# Design review: a nanobody against an HTH family transcriptional regulator

The starting design is a 124-residue nanobody that sits against strands and loops near both ends of the target sequence, a helix-turn-helix (HTH) family transcriptional regulator. All structures and binding effects described here come from prediction, not from laboratory measurement.

Target sequence: MSAKKSFRPKILQTIRQANDNGDAAAAFYEDRRKWAEYLVAMPGLSDRAFRVGYWLSRRMNGDDKCCWYSVPGIAERMGKSERSIRYGIAELRERNVLIVIEEKGKQNCYFLHAPFM

Starting nanobody: QVQLVESVGGLVQPGDSLRLSCAASGPTSSIVGTAWFRQVPGKEREFVSHIISVGYAEYADSVEGRFTISRDSAKRTVYLQMNTLAPEDTAAYYCAAAVHYNNDYYLPDKYDSWGQGTLVTVSS

A model of the two together, with the target as the first chain:
């Protein structure tokens, strides 16, 4: 089936093709759990950044290993201002725990990062 | 300081395959992404491929479908499997590591650490 104008970036398509067994999905869910614990223990991480990061992490699954949302979409669903969401995301990026893939005209794609990943 | 060591390259025939490895040492926990670049004498370094920590990859158009980048997270090693090699793939291959993700992953100046390079020669 030819692609509709998809919310799924090129990187997601590449990963789905390379992710060919269930062990990778199980490893992702374990890494997601460890990632949340890593953030809980992170000195100086703001409650705002933690809440945004945790919210995003729960929208990711073992097949895609990411999620995609616009900042307005996140803000609406969390009941927060767009500015608050942007600050939370920026803090997570600065601490190297969130990777944000930006493509013109598309929703951002969010990936987790931690030293053990 | 992150240190990167490429495997030995080689001299191969057109159509052959070769796998390069890039082993990272030192404070490697900060690495977000690893890339391969290549350089022909007299030319600028050319982006080949990159992979970010969770296994997501991108490729230059000239190598897509022939080259595969992969990552062994336990060993902090990134591989470049090069299939269907042609004389135009002859170059010095460099691995590079970034400690912050940047959407301009194809630009050499976005990378913080570099290997010494390894020569791959595809005879004609």
């Amino acid at each position: 089936m030819s692609a509709k104008k998809s919310f799924r970036p090129k990187i997601l398509q590449t990963i789905r093709q390379a992710n060919d067994n269930g062990d990778a999905a199980a490893a992702f869910y374990e890494d997601r759990r460890k990632w949340a614990e890593y953030l809980v223990a992170m000195p100086g991480l703001s409650d705002r950044a933690f809440r945004v990061g945790y919210w995003l992490s729960r929208r990711m699954n073992g097949d895609d290993k990411c999620c995609w949302y616009s900042v307005p979409g996140i803000a609406e669903r969390m009941g927060k201002s767009e500015r608050s969401i942007r600050y939370g995301i920026a803090e997570l990026r600065e601490r190297n725990v969130l990777i944000v893939i930006e493509e013109k005209g598309k929703q951002n794609c969010y990936f987790l990062h931690a030293p053990f990943m | 300081q992150v240190q990167l060591v490429e495997s030995v390259g080689g001299l191969v025939q057109p159509g052959d395959s070769l796998r390069l490895s890039c082993a990272a040492s030192g404070p490697t926990s900060s690495i977000v992404g690893t890339a391969w670049f290549r350089q022909v004498p007299g030319k600028e370094r050319e982006f080949v491929s990159h992979i970010i920590s969770v296994g997501y990859a991108e490729y230059a158009d000239s190598v897509e479908g022939r080259f595969t980048i992969s990552r062994d997270s336990a060993k902090r090693t990134v591989y470049l499997q090069m299939n269907t090699l042609a004389p135009e793939d002859t170059a010095a291959y460099y691995c590079a590591a970034a400690v912050h993700y940047n959407n301009d992953y194809y630009l050499p100046d976005k990378y913080d650490s570099w290997g010494q390079g390894t020569l791959v020669t595809v005879s004609s």

Numbering is sequential along each chain, with no antibody scheme applied.

In CDR1, Ser29 rests on target Pro115, and Val32 on target Ile99 and His113. In CDR2, Ile52, Val54 and Tyr56 meet target Ile99, Phe111 and Ile11 respectively, while Ser53 hydrogen-bonds to target His113. In CDR3, Val99 and His100 meet target Asn96, Tyr101 covers target Ile99 and Ile101, and Asn103 hydrogen-bonds to target Glu102. From the framework, Glu64 forms a salt bridge with target Lys10, and Arg71 hydrogen-bonds to the backbone of target Met117.

Each design mutates the working design, the best one so far, and is compared with it.

## 1. S53Y and Y101M

These mutations replace Ser53, which hydrogen-bonds to target His113, and Tyr101, which covers target Ile99 and Ile101. The variant is predicted to bind less strongly than the starting design, and it cannot be placed reliably on the target. Tyrosine may be too large for the serine's site, or methionine may be a poor substitute for a flat ring. The pair does not separate these possibilities.

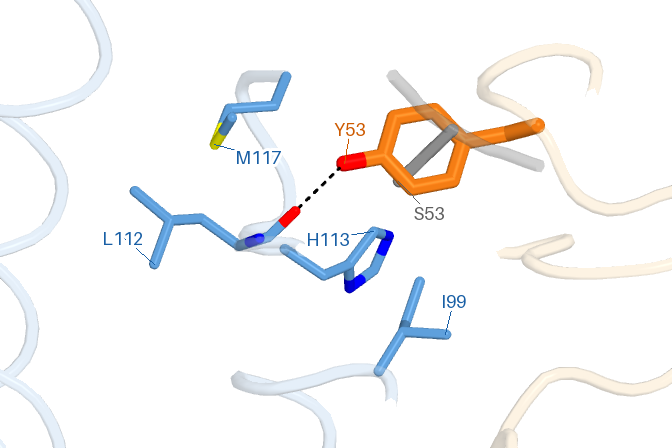
S53Y near target Ile99, His113 and Met117, with the old side chain in gray, the new one in orange and target residues in blue. Dashes in these pictures mark polar contacts in a single prediction; the description keeps to bonds found in a majority of the models.

## 2. V32A

Val32 in CDR1 touches target Ile99 and His113. The predicted effect of trimming it to alanine is favorable, and V32A enters the working design. Ala32 keeps only the His113 contact, but the nanobody resettles so that Val54 reaches target Lys65 and Asn103 reaches target Ile101. The smaller side chain probably lets the neighboring loops seat better.

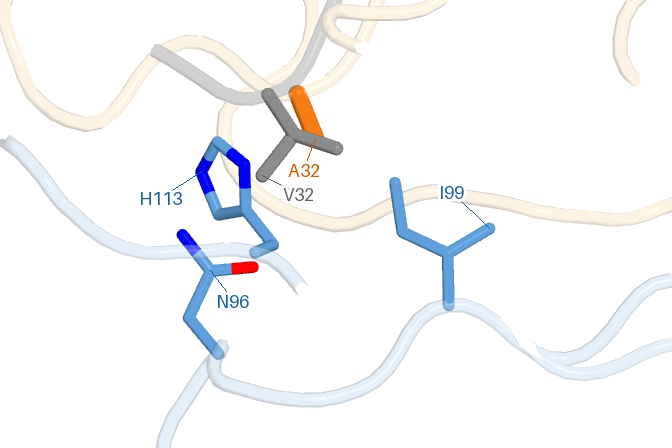
V32A with target Asn96, Ile99 and His113.

## 3. Y56W and V99H

Tyr56 lies against target Ile11, and the backbone of binder Val99 hydrogen-bonds to target Asn96. With Y56W and V99H in place, the target is predicted to be engaged worse than by the working design. No dependable binding arrangement emerges. Both mutations add bulk at existing contacts, so either could cause crowding.

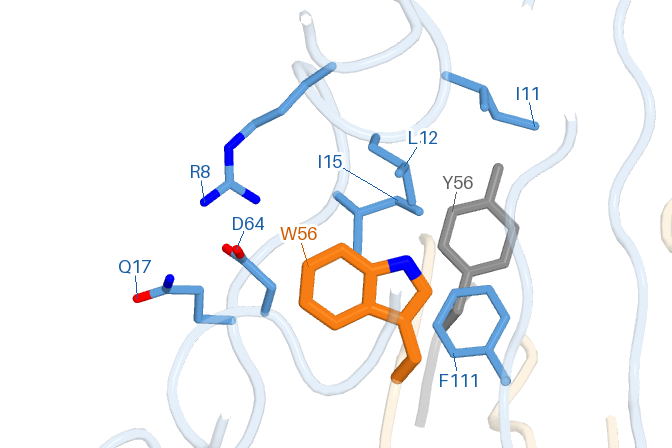
Y56W amid target residues including Ile11, Leu12, Ile15 and Phe111.

## 4. A32V and N103W

Ala32 touches target His113, while Asn103 lies along target Ile101 and Glu102 and hydrogen-bonds to the latter's backbone. The double mutant is predicted to bind far less strongly than the working design, and its placement is uncertain. Restoring valine undoes the gain of design 2. Tryptophan probably adds to the loss by putting a large ring where a compact polar group fits.

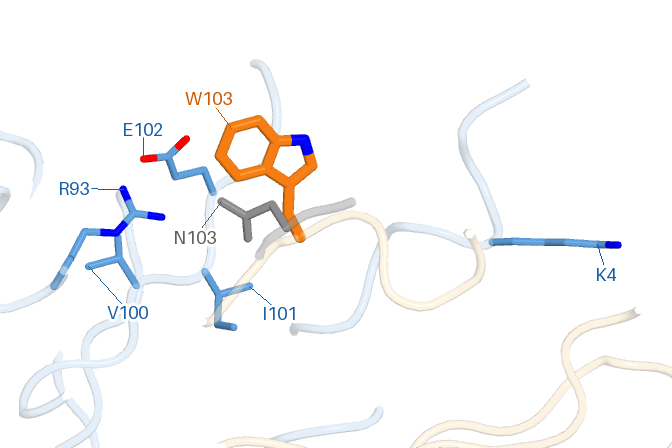
N103W with target Arg93, Val100, Ile101 and Glu102.

## 5. S29N and S53E

Ser29 rests on target Pro115, and Ser53 hydrogen-bonds to target His113. For S29N with S53E, the predicted effect is strongly unfavorable, and no trustworthy complex results. A long, charged glutamate may be unable to reproduce serine's short hydrogen bond, although Asn29 could also contribute.

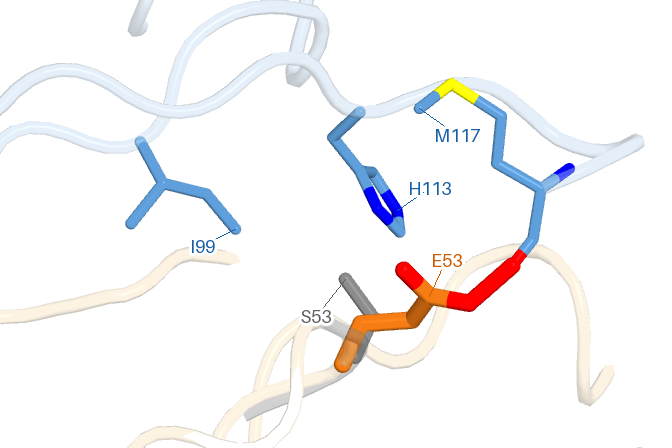
S53E with target Ile99, His113 and Met117.

## 6. Y56P

Tyr56 gives CDR2 its contact with target Ile11. With proline in its place, modelled engagement is far worse than for the working design, and the nanobody finds no convincing position. Proline removes the aromatic surface and restricts the backbone, so both the contact and the loop's shape may suffer.

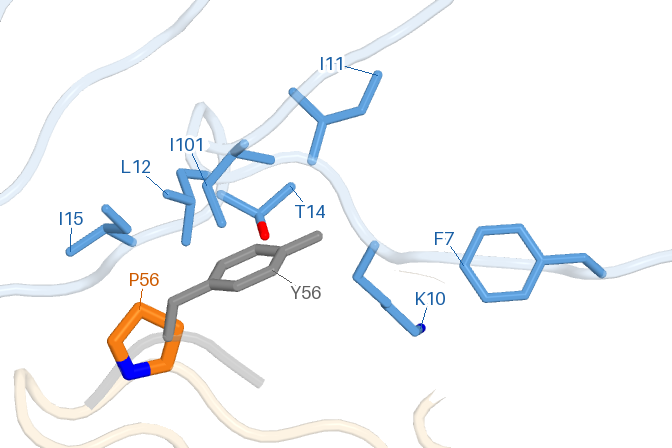
Y56P amid target residues including Lys10, Ile11, Leu12 and Ile15.

## 7. S30E and Y101F

Ser30 hydrogen-bonds through its backbone to target Asn96, and Tyr101 now leans on target Ile99. The variant is expected to bind about as strongly as the working design, which stays unchanged. Glu30 keeps the backbone bond, and Phe101 touches target Ile99 and Ile101. This suggests that the ring at binder position 101 matters more than its hydroxyl, though the two mutations could offset each other.

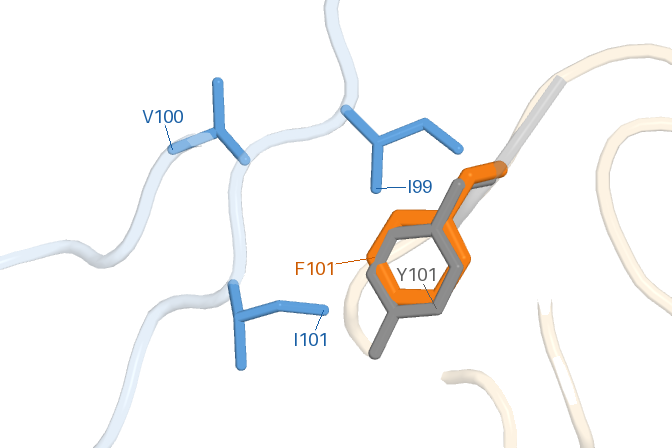
Y101F with target Ile99, Val100 and Ile101.

## 8. Y105L

Tyr105 in CDR3 has no persistent contact with the target. The computed effect of Y105L on binding is unfavorable, and the complex becomes uncertain. Contacts do not explain this, but the ring may help hold CDR3 in shape.

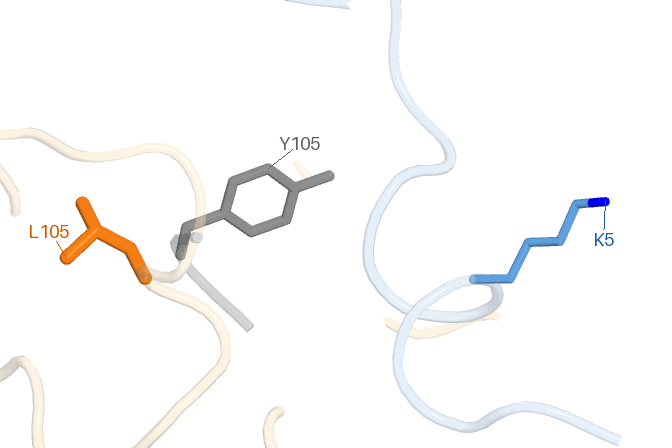
Y105L with target Lys5.

## 9. G55L

Gly55 lies between the CDR2 contact residues Val54 and Tyr56, without consistently touching the target itself. With G55L in place, predicted engagement is worse than for the working design, and no reliable placement is found. The loop may need glycine's backbone freedom, or may lack room for a side chain.

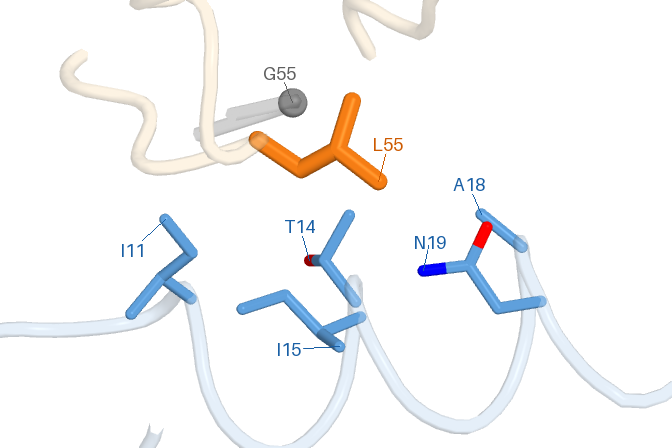
G55L with target Ile11, Thr14, Ile15, Ala18 and Asn19.

## 10. H100K

His100 in CDR3 lies against target Asn96. The H100K variant is predicted to bind far less strongly than the working design, with no well-defined position on the target. A flexible, charged lysine probably cannot match the fit of the compact ring, and nearby target Arg93 may repel it.

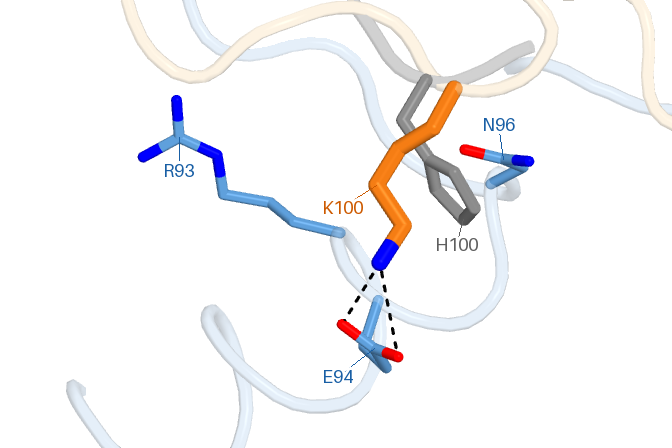
H100K with target Arg93, Glu94 and Asn96.

## 11. E58R

Glu58 in CDR2 only grazes target Phe7 and Lys10. Reversing its charge has a favorable predicted effect, and E58R joins V32A in the working design. The nanobody repositions, and Arg58 just brushes target Ile101. No new salt bridge accounts for the gain, which may come from the altered seating.

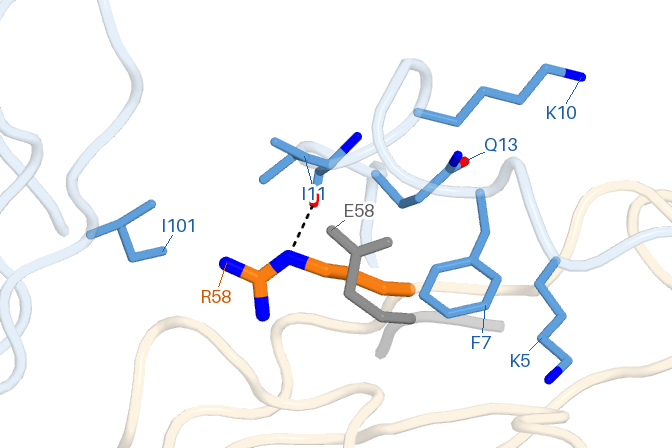
E58R amid target residues including Phe7, Lys10, Ile11 and Ile101.

## 12. S29L and N102D

Ser29 touches target Pro115, while Asn102 in CDR3 makes no lasting target contact. With S29L and N102D in place, the target is predicted to be engaged better than by the working design, so both are carried forward. Neither new residue holds a contact. The nanobody moves, with Tyr101 leaving target Val100 and Asn103 leaving target Ile101. These changes do not explain the gain, and neither mutation can be credited alone.

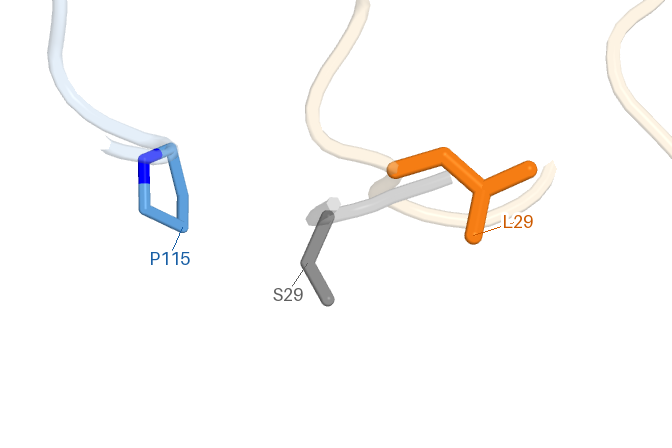
S29L with target Pro115.

## 13. Y59L

Tyr59 in CDR2 makes only glancing contact with target Lys10. The Y59L variant is expected to bind about as strongly as the working design and is not kept. In an adjusted orientation, Leu59 skims target Lys10, Leu12 and Thr14, and binder Glu64 meets target Leu12. This position seems peripheral enough to accept either side chain.

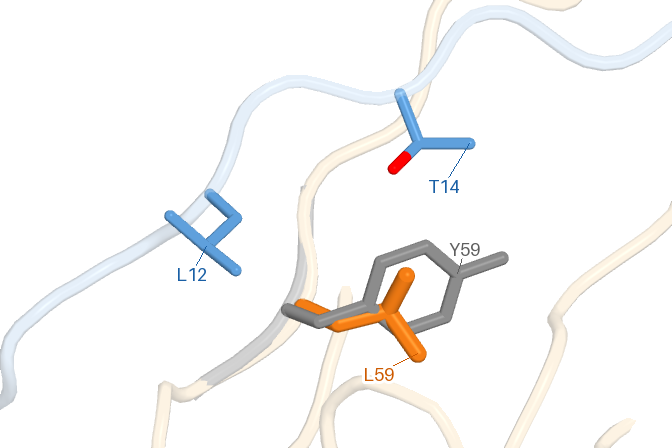
Y59L with target Leu12 and Thr14, the old binder overlaid on the new pose.

## 14. S30T and G55R

Ser30 now hydrogen-bonds to target His113 and touches target Pro115, while Gly55 sits at the edge of contact with target Ile11. The predicted effect of S30T with G55R is strongly unfavorable.

Arg55 reaches target Ile15 and Arg16, and forms a salt bridge and a hydrogen bond with target Asp64. However, the nanobody is displaced: Thr30 only grazes target Asn96 and His113, Ala32 loses target His113, and Tyr56 loses target Ile11. The new contacts apparently cost more central ones. Design 9 makes position 55 a suspect, but Thr30 may share the blame.

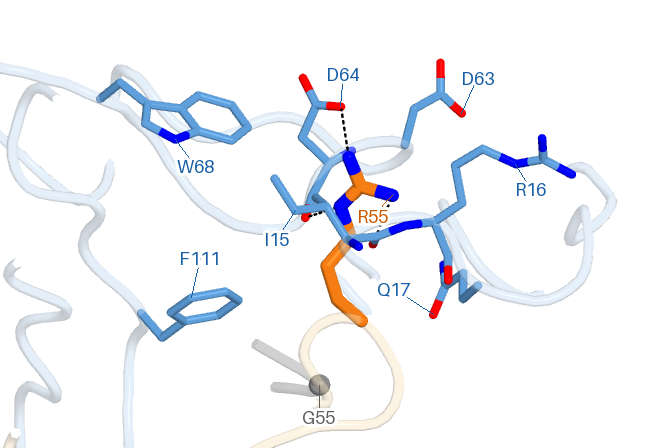
G55R amid target residues including Ile15, Arg16 and Asp64.

## 15. P108W

Pro108 in CDR3 has no regular partner on the target. With P108W in place, modelled engagement is worse than for the working design. The nanobody reorients and Trp108 touches target Met1. A contact with a probably mobile chain end may be poor compensation for losing proline's restraint on the loop.

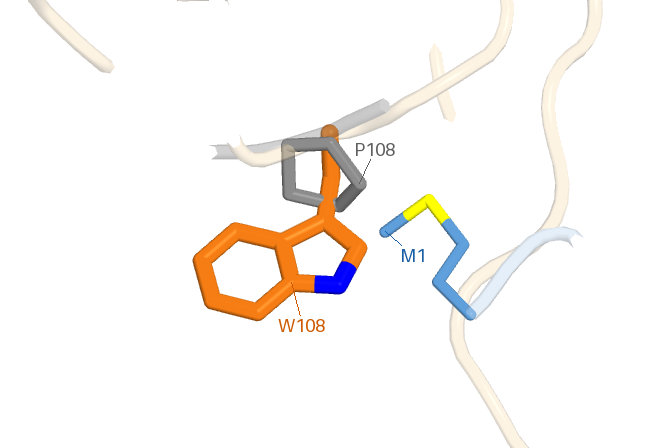
P108W with target Met1.

## 16. S53L

Ser53 hydrogen-bonds to target His113, and here it is mutated alone. The variant is predicted to bind far less strongly than the working design. Leu53 cannot make that bond and lies against target Met117 instead. As the nanobody shifts, Arg71 loses its hydrogen bond to the backbone of target Met117, and His100 loses one to the backbone of target Glu94. Consistent with designs 1 and 5, the site appears to need a small polar side chain.

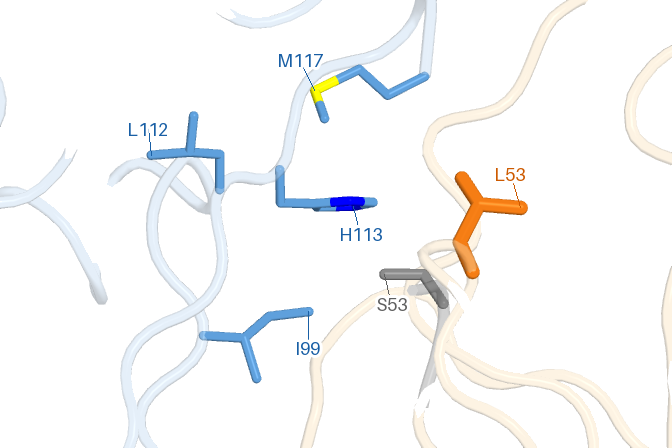
S53L with target Ile99, Leu112, His113 and Met117.

## 17. N103D

Asn103 hydrogen-bonds to both the backbone and side chain of target Glu102. The computed effect of N103D is neutral, and the working design keeps asparagine. Asp103 retains the backbone bond but exchanges the other for an approach between like charges. Meanwhile Ala32 gains target Ile99 and Tyr101 gains target Val100, which may offset that cost. Size and the backbone bond seem to matter more here than charge.

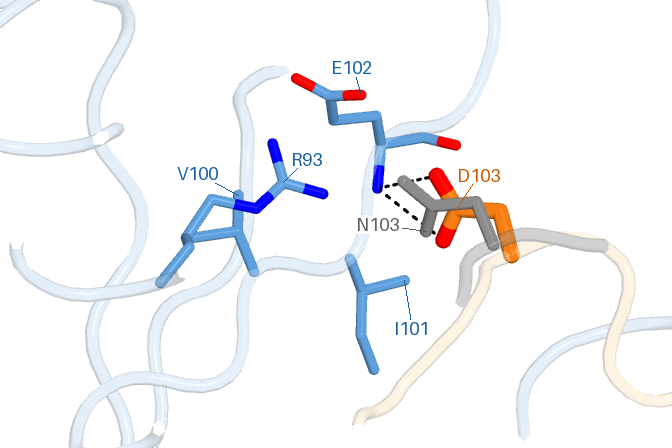
N103D with target Arg93, Val100, Ile101 and Glu102.

## 18. I52L and P108L

Ile52 nestles against target Ile99 and Phe111, while Pro108 makes no sustained target contact. With I52L and P108L in place, predicted engagement is worse than for the working design. Leu52 only skims target Ile99 and Ile101, and Leu108 finds no partner, though Tyr101 gains target Val100. Leucine's different branching may loosen the hydrophobic fit, but design 15 suggests that losing the proline could also be responsible.

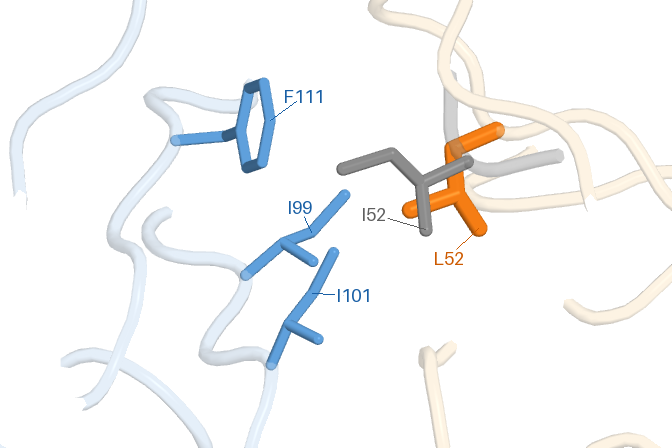
I52L with target Ile99, Ile101 and Phe111.

## The final design

The best overall is design 12, which carries S29L, V32A, E58R and N102D. It is predicted to bind far better than the starting design, with moderate confidence in the modelled interface.

Final nanobody: QVQLVESVGGLVQPGDSLRLSCAASGPTLSIAGTAWFRQVPGKEREFVSHIISVGYARYADSVEGRFTISRDSAKRTVYLQMNTLAPEDTAAYYCAAAVHYDNDYYLPDKYDSWGQGTLVTVSS

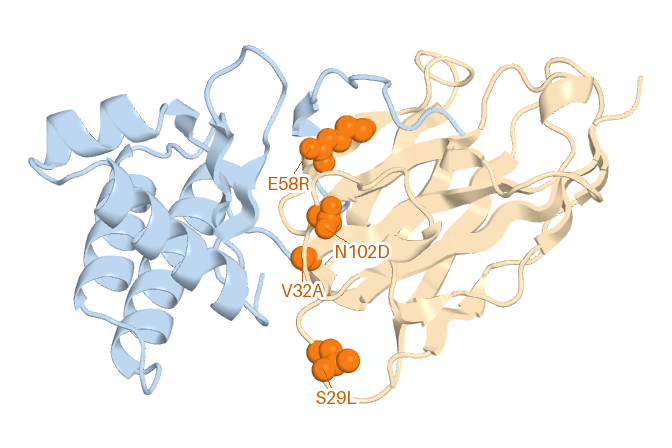
The final complex, with the target in pale blue, the binder in pale orange and side chains that differ from the start as orange spheres.

## What this target wants from a binder

The predictions favor close hydrophobic coverage of the target's strands. Binder Ile52 and Val54 supply aliphatic side chains against target Phe111, with Ile52 also meeting target Ile99. Binder Tyr56 spreads a ring over target Pro9, Ile11 and Phe111. Binder position 101 covers target Ile99 and Ile101, and appears to accept tyrosine or phenylalanine.

Around target His113, they favor small residues: alanine at binder position 32 and serine at 53, with Ser30 adding a hydrogen bond. At the polar edge, binder Val99 and His100 hold target Asn96, with His100 also bonding to the backbone of target Glu94. Asparagine or aspartate at binder position 103 suits the backbone of target Glu102, and binder Arg71 anchors the backbone of target Met117.

The predictions also favor Arg58 and the Leu29 and Asp102 pair in the binder, for reasons that direct contacts leave unclear. They argue against bulk at binder positions 32, 53 and 55, proline at 56 and lysine at 100. Binder Gly55, Tyr105 and Pro108 are best retained despite making little contact, probably because they shape the loops. New peripheral contacts are not expected to help if they pull the nanobody off its central ones.